# An antibody Fv against a phage head-tail adapter protein

The surface in question on this phage head-tail adapter protein consists of strands joined by a glycine-rich loop. The strands mix hydrophobic and charged side chains, while the loop offers mostly backbone.

Target sequence: MNEEFPHHVEFQIVGKVPDGGGGYKEDWVTVLDFNGFLDTPNSQELFQAQQLNYTLDRNLFYPYRTDVKEQMRCLFRYDSTVETYELVSKPQDQGGQRETMKLMLKLVPNG

Starting Fv: VH: QVQLQQSGAELMKPGASVKISCKATGYPIRVYLAAWVKQRPGHGLEWIGEIYPDKGNTNYNEKFKGKATFTADTSSNTAYMQLSSLTSEDSAVYYCARIVFGLFIMDYWGQGTTLTVSS VL: DIQMTQTTSSLSASLGDRVTISCRASQDVSNDLNWYQQKPDGTVKLLIYYASNLYSGVPSRFSGSGSGTDYSLTISNLEQEDIATYFCQQYYAAPRTFGGGTKLEIK

The two are predicted to dock like this:
Amino acid sequence: MNEEFPHHVEFQIVGKVPDGGGGYKEDWVTVLDFNGFLDTPNSQELFQAQQLNYTLDRNLFYPYRTDVKEQMRCLFRYDSTVETYELVSKPQDQGGQRETMKLMLKLVPNG
Amino acid sequence: QVQLQQSGAELMKPGASVKISCKATGYPIRVYLAAWVKQRPGHGLEWIGEIYPDKGNTNYNEKFKGKATFTADTSSNTAYMQLSSLTSEDSAVYYCARIVFGLFIMDYWGQGTTLTVSS
Amino acid sequence: DIQMTQTTSSLSASLGDRVTISCRASQDVSNDLNWYQQKPDGTVKLLIYYASNLYSGVPSRFSGSGSGTDYSLTISNLEQEDIATYFCQQYYAAPRTFGGGTKLEIK
């Protein structure tokens, strides 16, 4: 049931893709593709981010998994719009229950 | 489990074109490169080139530019190679393989597709 | 293009033997070298990558060594299933190139 996780997200790493001339160029390549829940941080979380001197634009919640890594970036695709996010920190196992992950994200304005 | 299933053997006449398919199961092709390799009896293995299916980026061995054209359909999880203007020199077994990003290894190969070009 | 040379085109050995297959590059390939096994039925498997790393699921009797231009695949304690042709392949520079292969037969 996708009502808990209605938002489609992709996670990317920097990879080397063919450049057409026999070499490779760096580009972002998608390595994970799943559904999560993008949510707005509450006032307490925003205040805490300010105190710790980092930017927090979204929280992503998703079913427990361990393959999302700090070096990745997150894409959210909605209709014809693509939002690109950087990971603020390591994904957290919410409550340690191995049920739901929480990931703090910072919007990248022009990718 | 990872598997690459290639289309069946082809018997073709000179001057024709053929399209060989490589269907992946157990992984999405858009997150790997797909390579193509030619093997003729007595000539070993030749790397034809590679494609990144997600964006369509390609590299071709100069020997096969104009001969081979790579495409992919990520919705059907299938990579394709078209060979044009066939000659007897194109008679070979053709393999597809996946290439792992970062390591650049061909860790899983298809079963091969035999192409025979005869007049 | 980087030329890969396997000077031994075929090799005959007994079960339980230790064999070494050589591969020479026309220039330094900085350990960007893989070894592949092709069975008589055409099935191809990766054995060794980056000159010496054993790929997951490959028996430990396979090992790779070498550096620069000279590389080797060693098979210890030969088994019947090791009847195959073995290819080296460099990926240091495009185009990727393969050695001519070494066919291993069991006496």

Structures and outcomes here are computed rather than measured, with every effect on binding judged from a predicted interface. HC and LC mark the binder's heavy and light chains, numbered sequentially rather than by an antibody scheme.

## CDR-H3, CDR-L3 and CDR-H2

Q: The starting Fv has no reliable pose, so its contacts are unknown. What does HC F104M + LC A94G do?

A: It brings a large predicted gain and becomes the running best. HC M104 rests against target K16 and Y24, and LC G94 grazes target G22. Flexible methionine may fit where a rigid ring cannot, and glycine may leave room for the target loop, but the two effects cannot be separated.

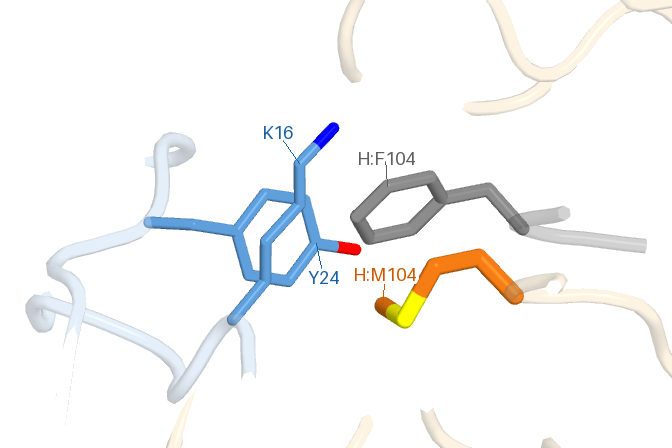
HC F104M beside target K16 and Y24, with the old side chain gray, the new one orange and target residues blue. The close-ups each come from a single predicted structure, whose polar contacts are dashed; the text counts only contacts that most of the models share.

Q: HC Y52 lies against target V17 and V29. HC K55 forms a salt bridge with target D27 and a hydrogen bond to the target W28 backbone. How does HC Y52F + K55T fare?

A: Predicted affinity is far lower, and no dependable pose emerges. Threonine cannot make the salt bridge, a plausible cost, although the missing tyrosine hydroxyl may also matter.

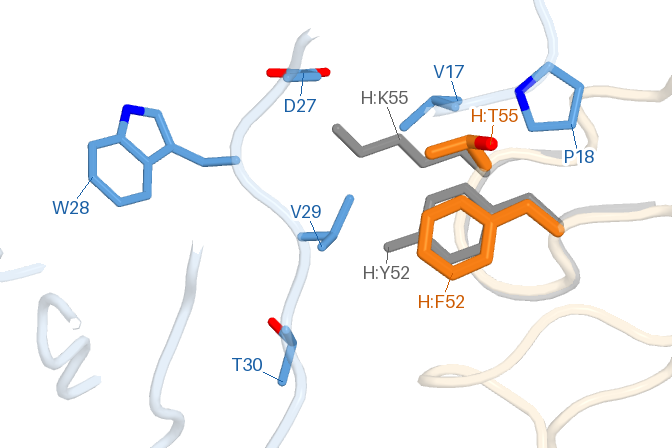
HC Y52F + K55T laid onto the earlier pose, near target V17, D27, W28 and V29.

Q: HC G102 only brushes target I13, as LC R96 does target Y24. What follows from HC G102D + LC R96N?

A: The modelled interaction gets much weaker. HC D102 still hardly reaches target I13, LC N96 has no lasting contact, and target K16 trades HC M104 for HC F101. Adding a negative charge while removing a positive one may rearrange the binder's loops.

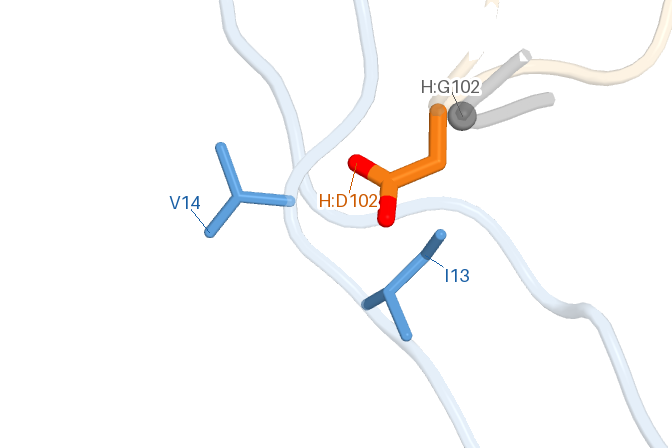
HC G102D beside target I13 and V14.

Q: HC N57 contacts target V17 and P18 and hydrogen-bonds to the P18 backbone. HC N59 contacts target P18 and G22 and hydrogen-bonds to the backbone of G20 through G23. What about HC N57E + N59T?

A: This is a large predicted loss, leaving the pose uncertain. Asparagine's amide both donates and accepts hydrogen bonds, which suits exposed backbone, and the replacements probably cannot reproduce that pattern.

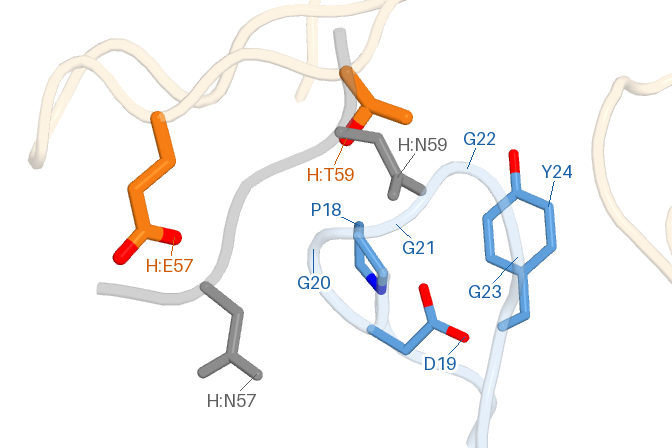
HC N57E + N59T along target P18 through Y24.

Q: HC N59 bonds to the target's glycine loop, and LC R96 skims target Y24. How does HC N59R + LC R96V compare?

A: It is predicted to bind far worse and cannot be placed with confidence. Arginine may be too long to sit against the loop, though the LC swap could contribute.

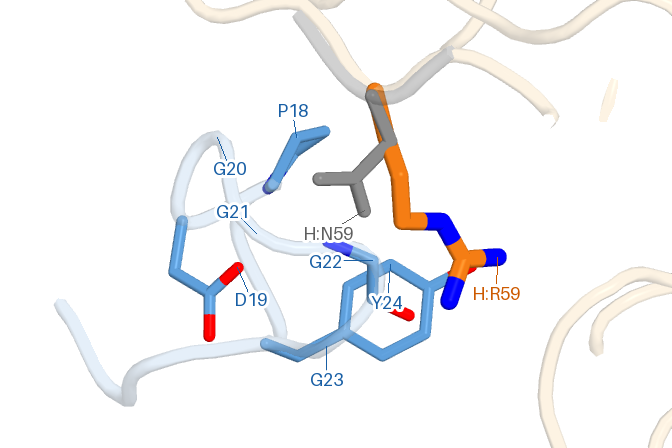
HC N59R laid onto the earlier pose, beside target P18 through Y24.

Q: With HC Y52 against target V17 and V29, and LC R96 just reaching target Y24, what does HC Y52P + LC R96P do?

A: The pair is predicted to be very harmful, and no trustworthy pose remains. Proline restricts the backbone and lacks an amide hydrogen, so it could distort either binder loop.

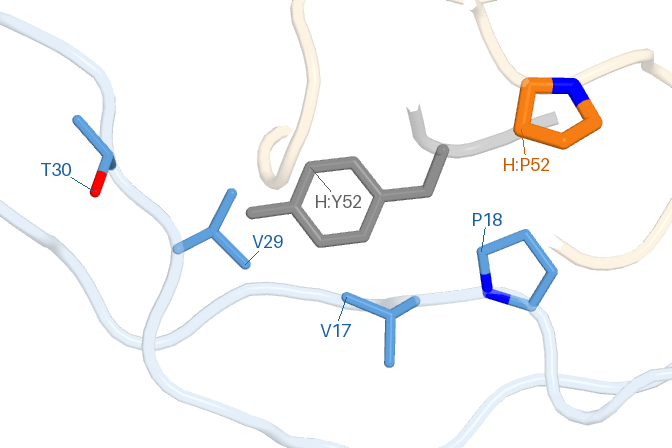
HC Y52P near target V17, P18, V29 and T30.

## The heavy-chain loops along the target strands

Q: HC V31 touches target T30 and V31, while HC G102 grazes target I13. What comes of HC V31L + G102E?

A: Predicted affinity is much higher, and both swaps join the running best. HC L31 keeps the old contacts and adds target L32, while HC E102 settles against target I13. HC K55 loses its bond to the target W28 backbone. Longer side chains probably close gaps over hydrophobic surface, with glutamate using its carbon stem, but neither swap is tested alone.

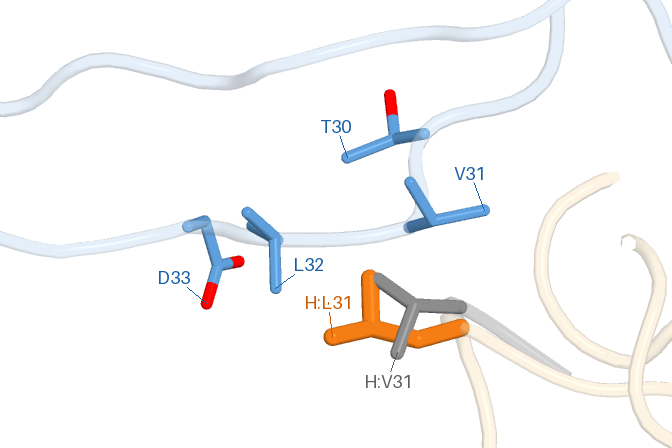
HC V31L beside target T30, V31, L32 and D33.

Q: HC N57 meets target V17 and P18 and bonds to the latter's backbone, while LC R96 lightly touches target Y24. What happens with HC N57M + LC R96I?

A: The modelled interaction gets weaker. HC M57 keeps the packing without the hydrogen bond, and LC I96 still skims target Y24. HC Y52 gains target P18, but HC L31 loses target L32, and HC T58 and N59 lose bonds to target G20 and G21, respectively. This suggests a loosened hold on the loop.

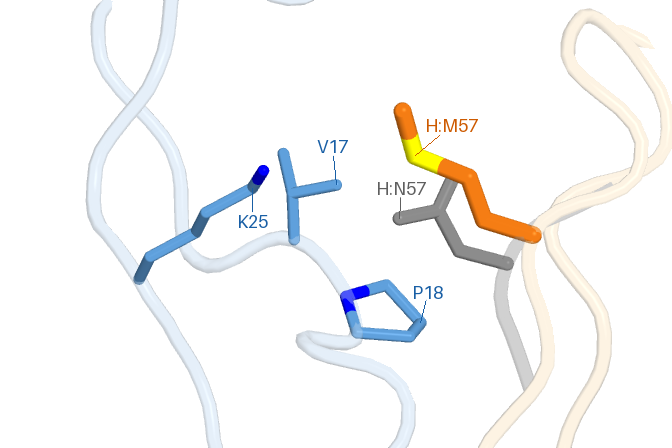
HC N57M near target V17, P18 and K25.

Q: HC N57 holds target V17 and P18, and HC E102 lies on target I13. How does HC N57S + E102R turn out?

A: It is a predicted loss. HC S57 keeps only its packing against target P18, and HC R102 scarcely meets target I13. HC N59 loses its bond to target G21, and HC F101 leaves target V31. Serine may be too short for the backbone bond, and arginine may fit less well than glutamate.

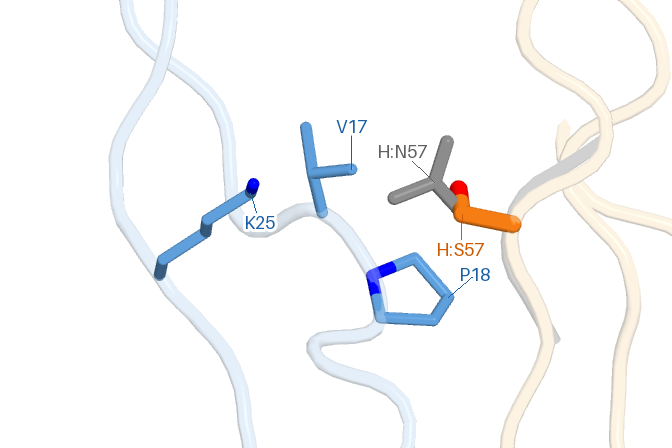
HC N57S beside target V17, P18 and K25.

Q: HC L31 spans target T30, V31 and L32, and LC G94 brushes target G22. What is the effect of HC L31A + LC G94P?

A: The design is predicted to bind much worse. LC P94 makes fuller contact with target G22, but HC A31 only grazes target T30 and V31, and HC F101 loses target V31. Alanine is probably too small to cover this strand, and proline may impose its own cost.

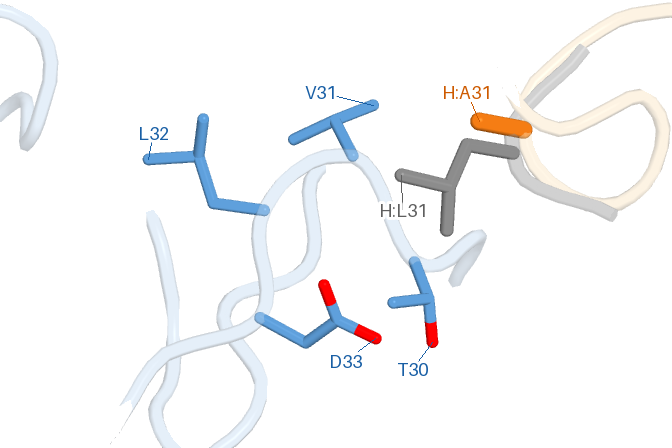
HC L31A beside target T30 through D33.

## The interface around target V17 and V29

Q: HC Y52 covers target V17 and V29, and HC M104 meets target K16 and Y24. Where does HC Y52I + M104V lead?

A: It leads to a large predicted loss. HC I52 contacts target V17 and P18 but not V29, and HC V104 has no stable contact. HC K55 and N59 gain bonds to the target backbone at W28 and D19, respectively, while HC N57 loses target V17 and HC N59 its bond to target G21. Both branched replacements may lack the necessary reach.

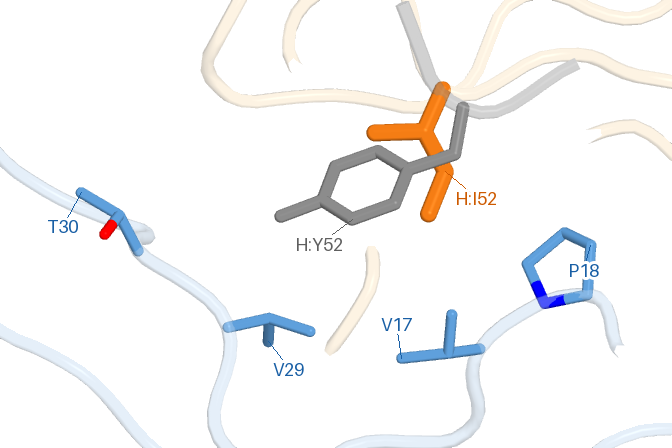
HC Y52I near target V17, P18, V29 and T30.

Q: HC L31 lies along target T30 through L32, and HC Y52 against target V17 and V29. What about HC L31F + Y52H?

A: The pair is predicted to be harmless, faring about the same, and the running best stays. HC F31 extends to target D33, while HC H52 keeps only target V29. HC K55 gains packing with target V17 and D27 and a bond to the W28 backbone, but HC F101 loses target V31. These shifts may roughly cancel.

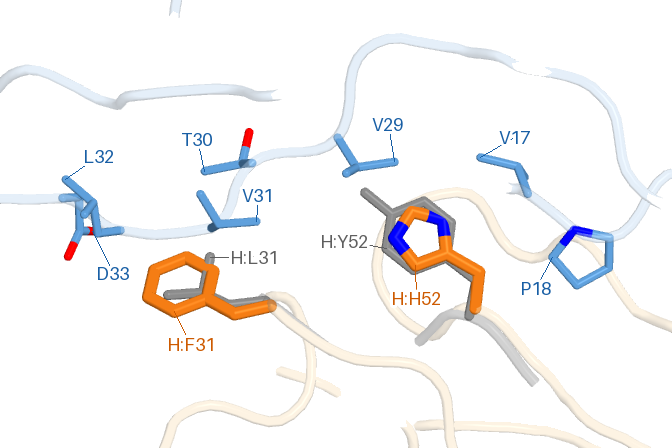
HC L31F + Y52H with target V17, P18 and V29 through D33.

Q: HC F101 contacts target K16, V29 and V31, and HC Y52 contacts target V17 and V29. How does HC Y52W + F101M fare?

A: Predicted affinity is much lower. HC W52 retains the tyrosine's partners, but HC M101 keeps only target V29. HC L31 loses target V31 and L32, and HC N57 loses target V17. Methionine may cover less than the phenyl ring, or bulky tryptophan may push neighbours away.

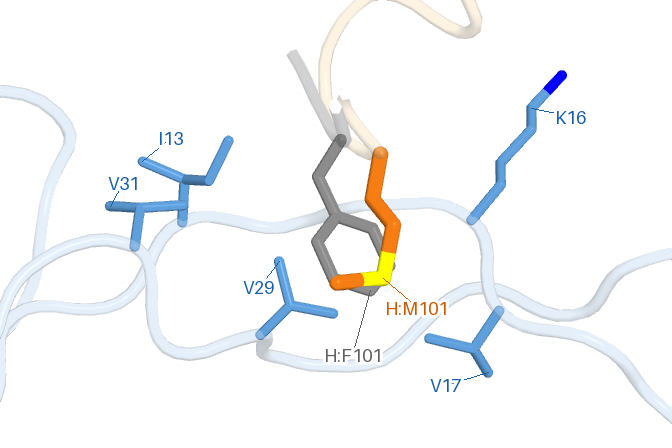
HC F101M among target I13, K16, V17, V29 and V31.

Q: The same HC rings, Y52 and F101, share target V29. What does HC Y52N + F101M do?

A: The modelled interaction is far weaker, with no reliable pose to inspect. Removing both rings plausibly strips cover from the target's valines, but neither swap can be singled out.

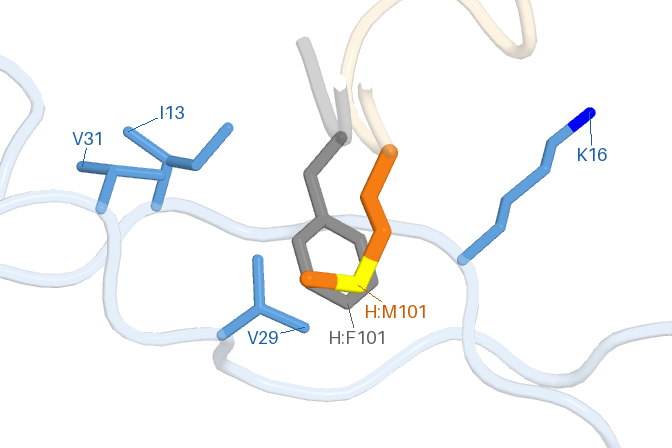
HC F101M near target I13, K16, V29 and V31.

Q: HC Y52 and N57 share target V17 and also reach target V29 and P18, respectively. What results from HC Y52L + N57G?

A: These swaps are predicted to be very harmful. HC L52 has no persistent contact, and HC G57 merely brushes target P18. HC N59 exchanges its backbone bond at target G21 for one at D19. Losing both ring and amide probably leaves CDR-H2 poorly supported.

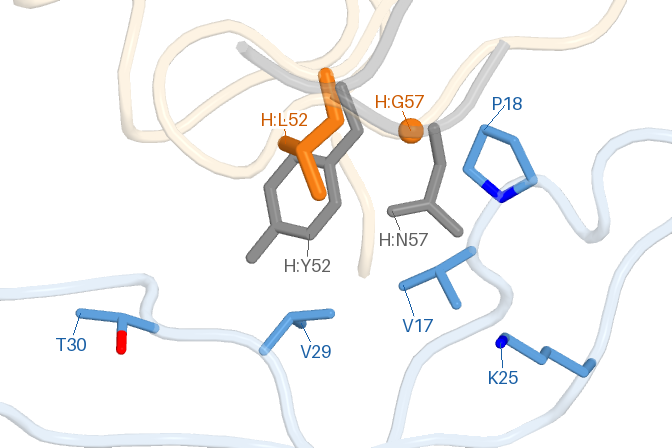
HC Y52L + N57G near target V17, P18 and V29.

## CDR-H1 and CDR-H2 at target D33 and P18

Q: HC R30 forms a salt bridge with target D33, and HC N57 contacts target V17 and P18, with a bond to the backbone. How does HC R30N + N57K compare?

A: It is predicted to bind far worse. HC N30 makes no lasting contact, and HC K57 keeps the packing but loses the hydrogen bond and lies near target K25. HC L31 also loses target V31, and HC N59 its bond to target G21. Lost polar pairing and repulsion between the lysines are likely costs.

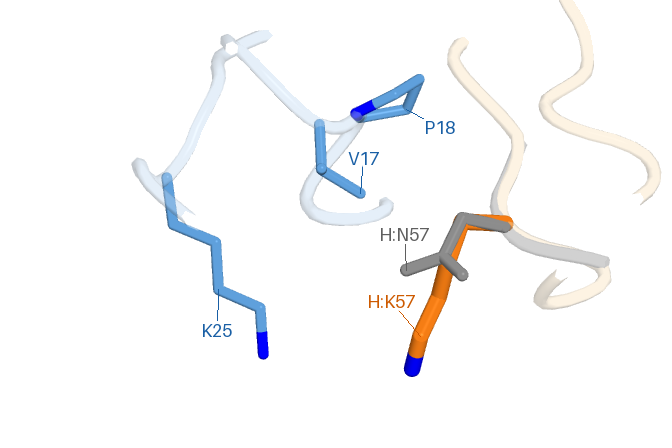
HC N57K beside target V17, P18 and K25.

Q: HC L33 touches target P18, while HC E50 lies against target P18 and Y24 and hydrogen-bonds to that tyrosine. What follows from HC L33I + E50F?

A: A large predicted loss follows, and the pose becomes uncertain. Phenylalanine cannot supply the hydrogen bond, and either new shape might crowd target P18.

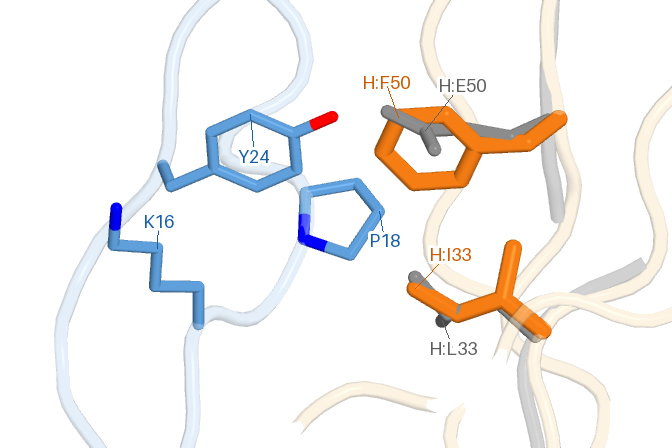
HC L33I + E50F laid onto the earlier pose, near target K16, P18 and Y24.

Q: HC R30 pairs with target D33, and HC L31 covers target T30 through L32. What does HC R30L + L31T do?

A: The modelled interaction gets much weaker. HC L30 meets target T30 and HC P28 meets target D33, but the salt bridge is gone, and HC T31 reaches only target T30 and V31. The new packing apparently cannot make up for the lost charge pair and shorter reach.

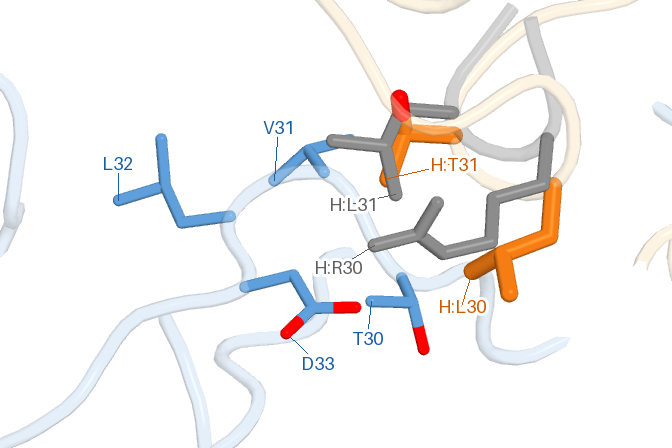
HC R30L + L31T beside target T30 through D33.

## The whole interface

The best design overall carries HC V31L + G102E + F104M + LC A94G. It has a confidently modelled interface and is predicted to bind far better than the start.

Final Fv: VH: QVQLQQSGAELMKPGASVKISCKATGYPIRLYLAAWVKQRPGHGLEWIGEIYPDKGNTNYNEKFKGKATFTADTSSNTAYMQLSSLTSEDSAVYYCARIVFELMIMDYWGQGTTLTVSS VL: DIQMTQTTSSLSASLGDRVTISCRASQDVSNDLNWYQQKPDGTVKLLIYYASNLYSGVPSRFSGSGSGTDYSLTISNLEQEDIATYFCQQYYAGPRTFGGGTKLEIK

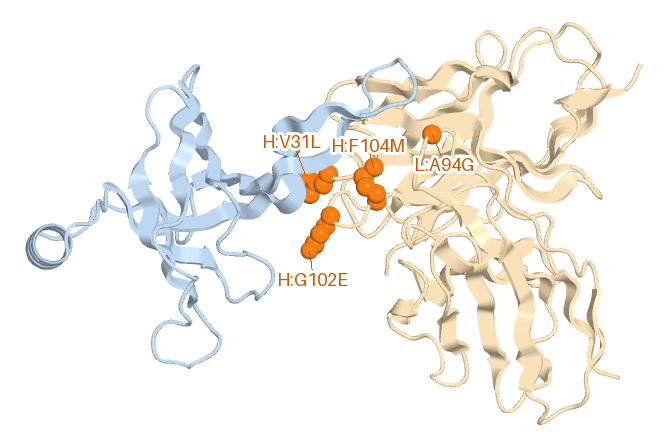
The final complex, with the target pale blue, the binder pale orange and side chains that differ from the start as orange spheres.

Because every design changes a pair of residues, preferences at single positions are inferences. At the target's glycine loop and adjoining P18, the predictions favor backbone hydrogen bonding from asparagines at HC 57 and 59 and the main chain of HC T58. HC L33 and E50 flank target P18, with the glutamate also bonding to target Y24.

Along the strands, they favor side chains with reach: leucine or possibly phenylalanine at HC 31, phenylalanine at HC 101, glutamate at HC 102 and methionine at HC 104, plus arginine at HC 30 opposite target D33. Tyrosine is preferred at HC 52, where only histidine, paired with HC L31F, avoids a predicted loss. The light chain touches little, yet the predictions favor keeping LC G94 and LC R96, since every design replacing either is predicted to bind worse.

They disfavor small side chains at HC 31, loss of the HC 101 ring, proline at the loop positions tried, positive charge near target K25, and giving up the salt bridge to target D33 or the hydrogen bonds to the target loop.